A binder for this site on the N-acetyltransferase domain of R584, an uncharacterized protein of Acanthamoeba polyphaga mimivirus, faces mixed chemistry: aromatic rings and a leucine lie among amides and charges of both signs. The candidate is an 86-residue minibinder. All structures and binding outcomes here are computed, and none has been measured.

Target sequence: IVFETLDQNDSENVLSLDKLYLDSDQTIDRVRQNLSTNKGYIIGIKSDNKLEGYCWYKEISNNEVKIFWFCANKGYGTALYTFMEKYFKLNNYSRIVIDVSMEGSYAVRRINFWNHQGFKTYQVKTDNHKIHMEKDI

Starting binder: MTIDELIVELKQATSEDEQVDVAAELLLAVRDRGASRRMAIKVQIAIVAVIADNDAAMDELKRQYRKAIGQDDGDESVNFLNRENN

The predicted pose of the binder on its target:
Amino acid sequence: IVFETLDQNDSENVLSLDKLYLDSDQTIDRVRQNLSTNKGYIIGIKSDNKLEGYCWYKEISNNEVKIFWFCANKGYGTALYTFMEKYFKLNNYSRIVIDVSMEGSYAVRRINFWNHQGFKTYQVKTDNHKIHMEKDI
Amino acid sequence: MTIDELIVELKQATSEDEQVDVAAELLLAVRDRGASRRMAIKVQIAIVAVIADNDAAMDELKRQYRKAIGQDDGDESVNFLNRENN
């Protein structure tokens, strides 16, 4: 198992994951644009050179990070999150925030996943059908 | 040694003391040489992959880094990324 930042060479694999878990209408052009504009902020988990998941994050203050998109194939989600939490702790971030979509067939599974990682619901954002969750680390 | 060569040494280190020493050298190299944000993140990924499951090693790494850059003990807020240049 290897963790690394993603770049344009990962575009096809990110597209496949996006279509499966996050946005069935995703396009290669949007993936390439996201990888280009968010360099260093998208970390993937790979096994035998296969991209098994990724985390797109950004610092939002001196002590807080936000996870924007997170997906992983079965068996890789907790490993990816555990790595990301340790990575954030190394940089002395003390809080992780995420807005979890309540839409689509994976909504309950997403909410349960983040609850199992120790996140707690803070706010429901009705305008875009999201639950704001936080974890102190 | 280059930062990439030090990453290789970190991955090859077989003792906790060597792992911490090479990780500290990497963090200092990133800081002292003005490495890009991408190289800084690459270094941190390598460090986490090798020692993050060892809380004592992580604490010792942060202690060694703070001492090397002249900061006193008691403040655990150490930023290894170049955040002040947003």

At the start, the binder's helix 3 lies against a target helix bearing F83, K86, Y87, L90 and N91, and reaches a strand bearing F3, E4 and T5. Binder helix 4 and the loop after it add further contacts. Each design makes its swaps on the running best.

What comes of R38K+I41S+V78L? In helix 3, R38 has no steady partner and I41 rests on target T5, G40 and Y87, while the backbone of loop residue V78 hydrogen-bonds to target N92. The design scores far above the start and becomes the running best. K38 forms a salt bridge with target D7, S41 hydrogen-bonds to the isoleucine's former partners, and L78 only grazes the surface. The added polar contacts may explain the gain, though no swap is isolated.

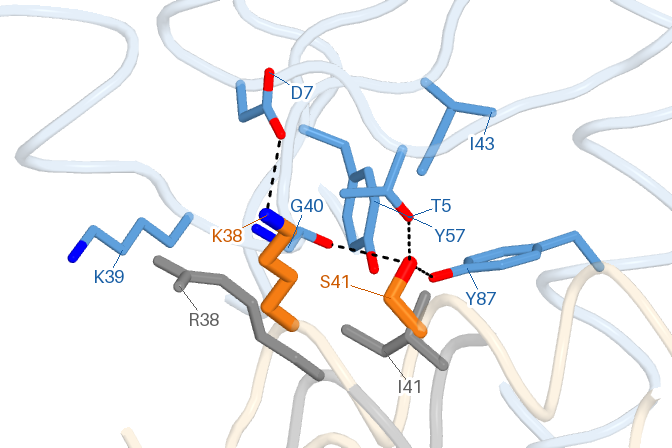
I41S and R38K near target T5, D7, G40 and Y87, with old side chains gray, new ones orange and target residues blue. In every panel, a dashed line is a polar contact in that particular model; a bond that most other predictions lack is treated as absent in the text.

How does K38N+S41Y+N79Q fare? It replaces the lysine and serine that make those bonds, plus a loop asparagine that skims target N62, N91 and Y93. It ranks far worse, and the binder cannot be placed with confidence. Tyrosine may be too bulky at position 41, and asparagine has no charge to offer target D7.

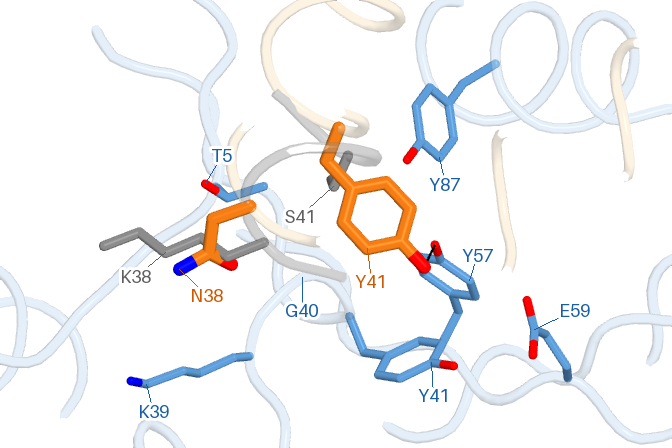
S41Y and K38N beside target T5, G40 and Y87.

What about R37L+S41I+A49L, all in helix 3? R37 contacts target G40 and Y41 and pairs with E59, S41 holds its hydrogen bonds, and A49 scarcely reaches target F83. This design outperforms the running best in silico and replaces it. L37 now rests on target K39, I41 on T5 and G40, and L49 on F3 and F83. Covering those two rings plausibly helps offset the lost polar bonds, and binder Q44 also regains a hydrogen bond to target N91.

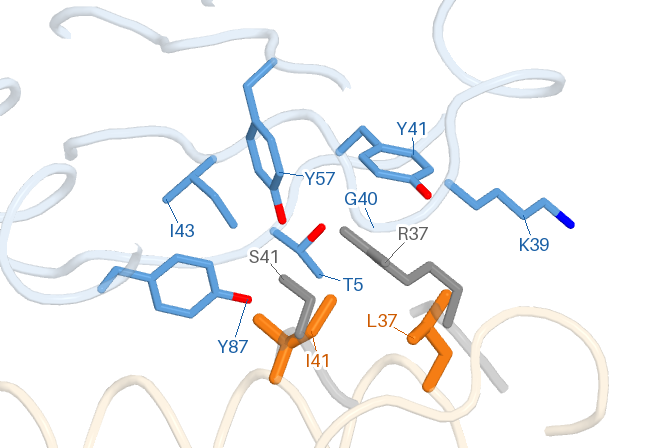
S41I and R37L among target T5, K39, G40 and Y41.

Does K38R+A52G make a difference? K38 pairs with target D7, and A52, in the loop after helix 3, leans on target K86. The design ranks better and is carried forward. R38 keeps the salt bridge while also lying against target T5 and hydrogen-bonding to its backbone, whereas G52 hardly meets K86. Arginine's broad, donor-rich tip is the likelier contributor.

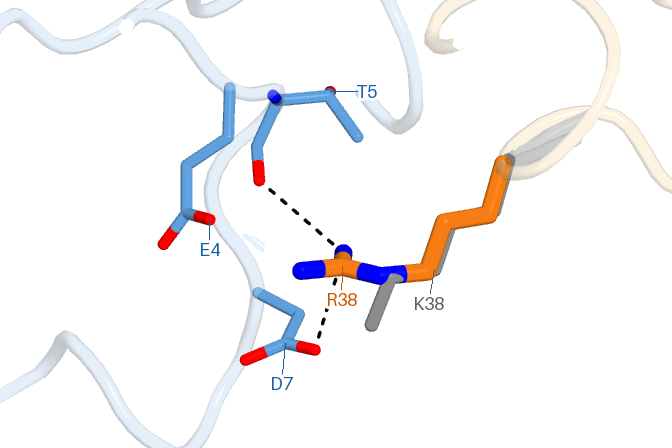
K38R with target E4, T5 and D7.

Where does I41Q+Q44W+D53E land? I41 covers target T5 and G40, and loop residue D53 pairs with target K86. Q44, in helix 3, hydrogen-bonds to target Y87 and N91 and lies against L90. The design scores far below the running best, with no reliable placement. Tryptophan probably cannot fit or bond as the slender glutamine does, though the other swaps may contribute.

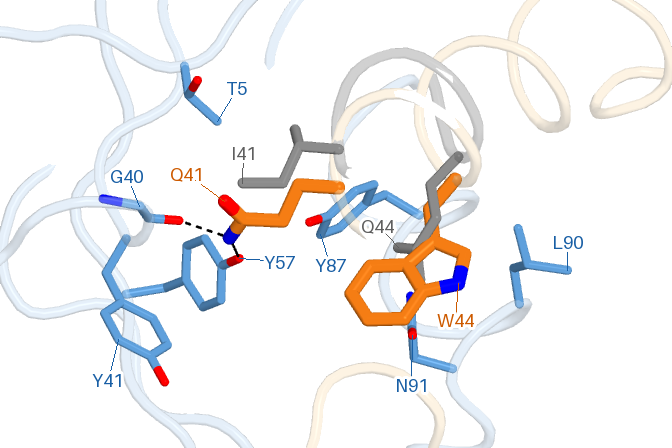
I41Q and Q44W near target T5, G40, Y87 and N91.

What follows from I47V+L81V? I47 in helix 3 touches target L90, and L81 in the last loop brushes target Y87. The ranking is about the same, so the running best stays. V47 still reaches L90 and V81 has no lasting contact, suggesting that neither trimmed carbon does much here.

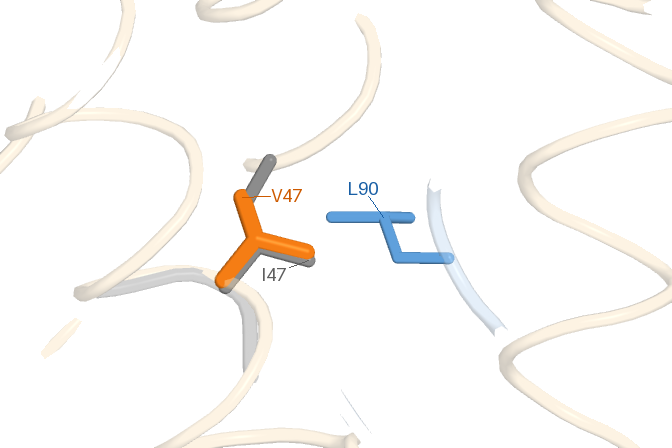
I47V beside target L90.

How about Q44M+V48R+E76A? Q44 bonds to target Y87 and N91, V48 in helix 3 nestles among target F83, K86, Y87 and L90, and loop residue E76 grazes target N92. The combination is expected to hurt greatly, and no dependable complex emerges. A long, charged arginine seems ill suited to valine's largely nonpolar seat, and methionine lacks glutamine's amide.

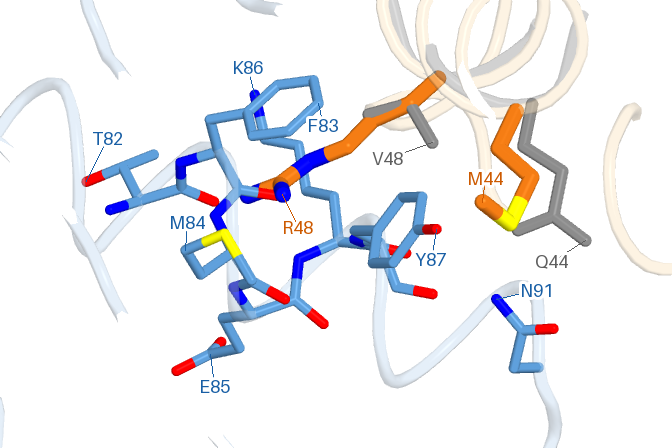
Q44M and V48R, laid onto the earlier design's pose, near target F83, K86, Y87 and N91.

What happens with Q44L+Q64R+S77D? Besides Q44 and its hydrogen bonds, this changes Q64 in helix 4, which has no steady partner, and loop residue S77, which bonds to the backbone of target N62. It underperforms badly in silico, leaving the binder's position uncertain. Leucine's inability to hydrogen-bond through its side chain is one possible cause.

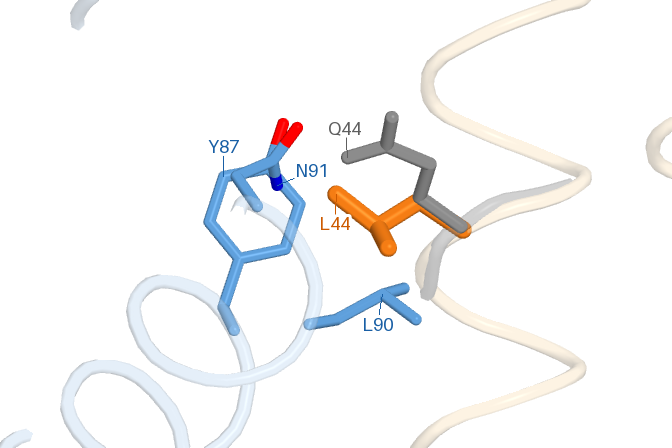
Q44L, overlaid on the earlier design's pose, with target Y87, L90 and N91.

How does Q44S+L49E+D53N compare? Q44 spans target Y87, L90 and N91, L49 covers target F3 and F83, and D53 pairs with target K86. The design ranks far worse. S44 bonds to N91 but no longer to Y87, E49 stays on F3 but leaves F83, and N53 loses the salt bridge. Thinner nonpolar cover and the missing charge pair probably both count.

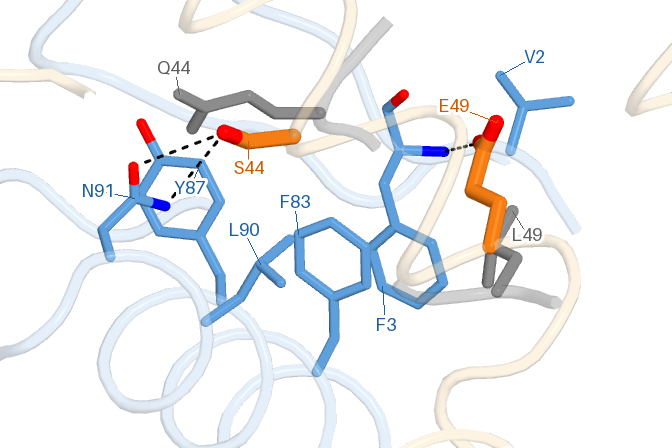
Q44S and L49E near target F3, F83, Y87 and N91.

What does R38K+Q44M+V48I do? R38 holds target T5 and D7, while Q44 and V48 sit on the target helix around Y87 and L90. It scores far below the running best and yields no trustworthy pose. Losing the amide at position 44 may matter, as may crowding at 48, but the effects cannot be separated.

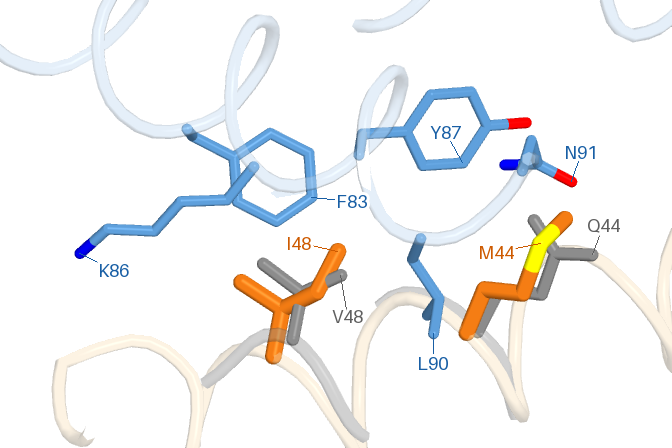
V48I and Q44M against target F83, K86, Y87, L90 and N91.

And M58R+G74D? M58 in helix 4 rests on target L90, and loop residue G74 has no regular contact. The design ranks about level and is not kept. R58 lies against target K89 and L90, so arginine's hydrocarbon stem apparently stands in for methionine, while D74 remains unengaged.

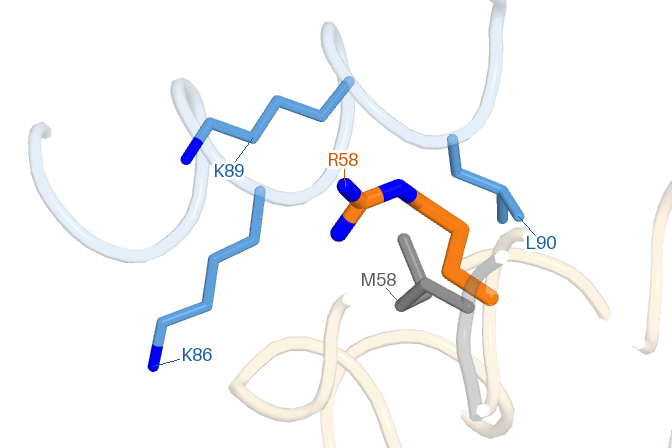
M58R with target K86, K89 and L90.

What is the effect of E76S+R83L in the last loop? E76 skims target N92, and R83 hydrogen-bonds to target Y41, Y57 and the G40 backbone. It scores about even with the running best, which stays. S76 has no steady partner, L83 rests on target G40 and Y41, and binder N79 gains a bond to target E59, perhaps compensating for the arginine's bonds.

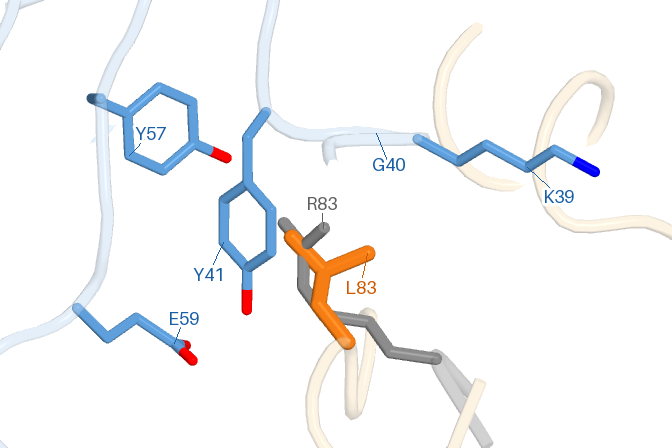
R83L near target G40, Y41, Y57 and E59.

Where does Q44V+I45L+F80I rank? Q44 bonds to target Y87 and N91, its neighbor I45 covers target F3, E4 and F83, and loop residue F80 lies on target L90 and N91. It ranks far worse, without a credible docking position. Each swap may disturb a different patch, since valine has no amide, leucine branches differently and isoleucine lacks a flat ring.

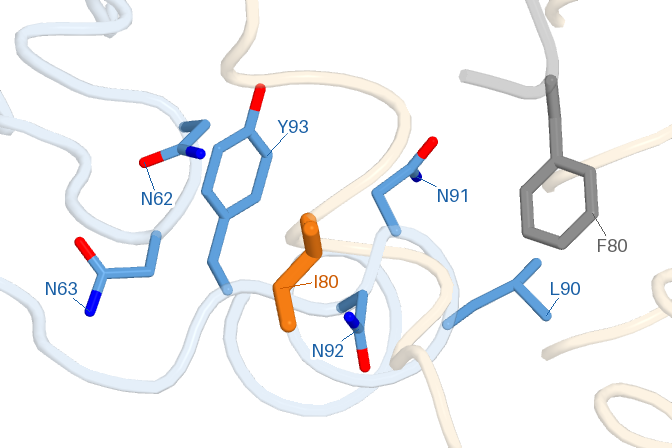
F80I, laid onto the earlier design's pose, beside target L90, N91 and N92.

What results from R38N+I41M+Q44I? The old residues line helix 3, touching target D7, T5, G40, Y87, L90 and N91 between them. The design underperforms by a wide margin in silico, and its placement is unresolved. Removing both the charge at 38 and the amide at 44 is a plausible cause.

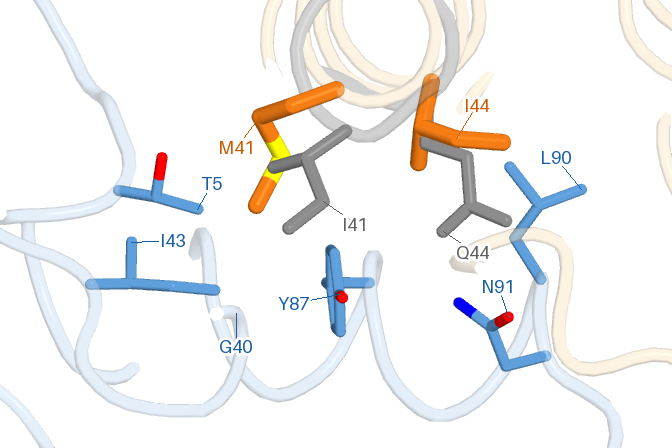
I41M and Q44I with target T5, G40, Y87 and N91.

How does L37H+R38M+L49K turn out? L37 touches target K39, R38 holds target T5 and D7, and L49 covers target F3 and F83. Together the swaps are expected to hurt a great deal. H37 shifts to target Y41, M38 keeps T5 but loses D7, and K49 leaves the rings to bond with the backbone of target I1. Charge and nonpolar surface seem to have traded places unfavorably.

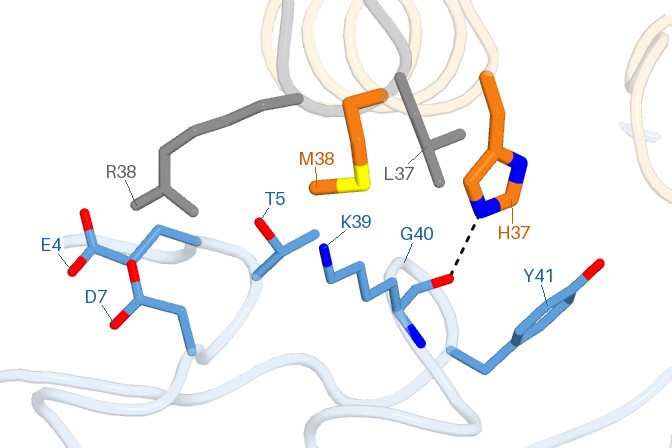
R38M and L37H near target T5, D7, K39 and Y41.

What about V22S+Q44T+S77D? V22 in helix 2 has no steady target contact, Q44 bonds to target Y87 and N91, and S77 bonds to target N62. The design scores far below the running best, with no convincing pose. Threonine may be too short to replace glutamine, and serine at 22 could unsettle the binder's own fold.

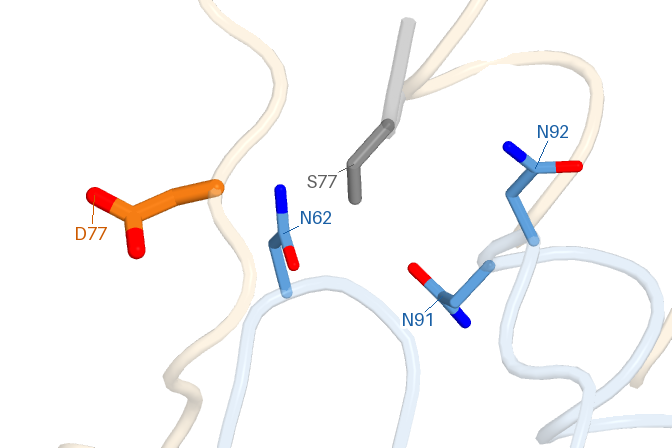
S77D, overlaid on the earlier design's pose, near target N62, N91 and N92.

Does K62M+L81M change the picture? K62 in helix 4 hydrogen-bonds to the backbone of target K89 and rests on L90, while L81 brushes target Y87. The pair ranks far worse. M62 makes only glancing contact, M81 settles on target G40 and Y41, and binder F80 loses target L90. The lysine's amino group may anchor this end of the interface, although rearrangement of the loop could also be responsible.

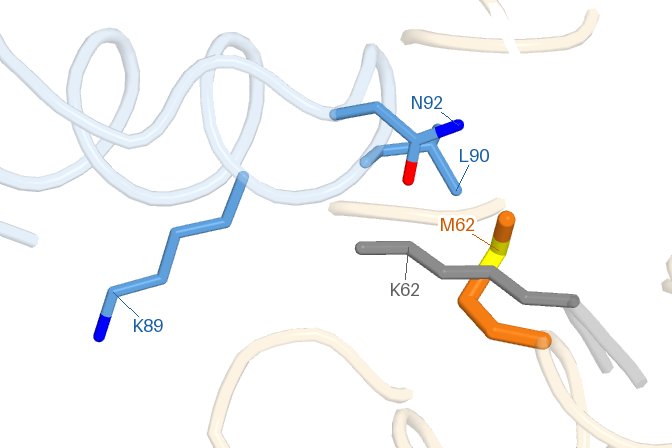
K62M beside target K89, L90 and N92.

What comes of V48L+E76S+L78N? V48 sits among target F83, K86, Y87 and L90, while E76 and L78 only skim the area around target N92. The design underperforms heavily in silico. L48 keeps the same partners and the backbone of N78 bonds to N92, but binder L37, R38 and I47 each lose a contact. The larger leucine may nudge helix 3 out of place, though the contacts do not clearly explain so large a drop.

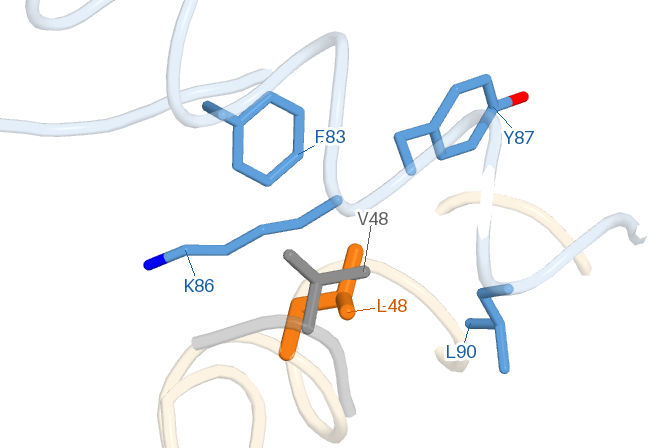
V48L among target F83, K86, Y87 and L90.

How does I41W+K62V fare? I41 lies on target T5 and G40, and K62 engages target K89 and L90. It ranks far worse, and no firm pose is found. Tryptophan probably overfills the space at 41, and valine cannot supply the lysine's hydrogen bond.

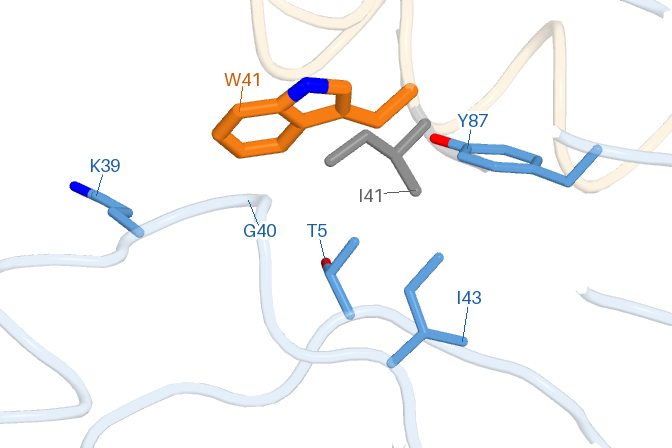
I41W near target T5, G40 and Y87.

The overall best is the design produced by K38R+A52G, which ranks far better than the start. Its net swaps are R37L+A49L+A52G+V78L, since positions 38 and 41 return to their original residues.

Final binder: MTIDELIVELKQATSEDEQVDVAAELLLAVRDRGASLRMAIKVQIAIVLVIGDNDAAMDELKRQYRKAIGQDDGDESLNFLNRENN

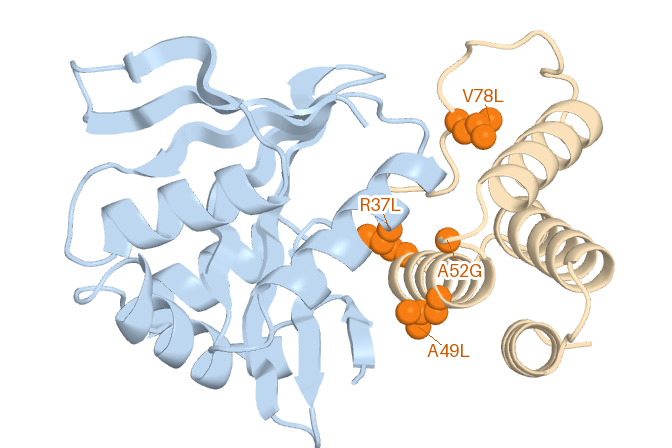
The whole final complex, with the target pale blue, the binder pale orange and side chains that differ from the start as orange spheres.

The predictions favor a binder whose helix 3 lays closely fitted nonpolar side chains on the target: I45 and L49 over target F3 and F83, and a compact V48 among target F83, K86, Y87 and L90. Beside them they favor glutamine at 44, bonding to target Y87 and N91. Every design that replaces it ranks far worse, though always with other swaps present. Position 41 accepts isoleucine or serine.

Around this core, the favored side chains are arginine at 38 for target T5 and D7, aspartate at 53 for target K86, lysine at 62 for the target K89 backbone, and phenylalanine at 80 for target L90 and N91. Binder positions 47, 58 and 83 allow some latitude. Judging from combined swaps, the things to avoid are large rings or long side chains at 41, anything bigger than valine at 48, a charge at 49, and loss of the positive charge at 38 or 62.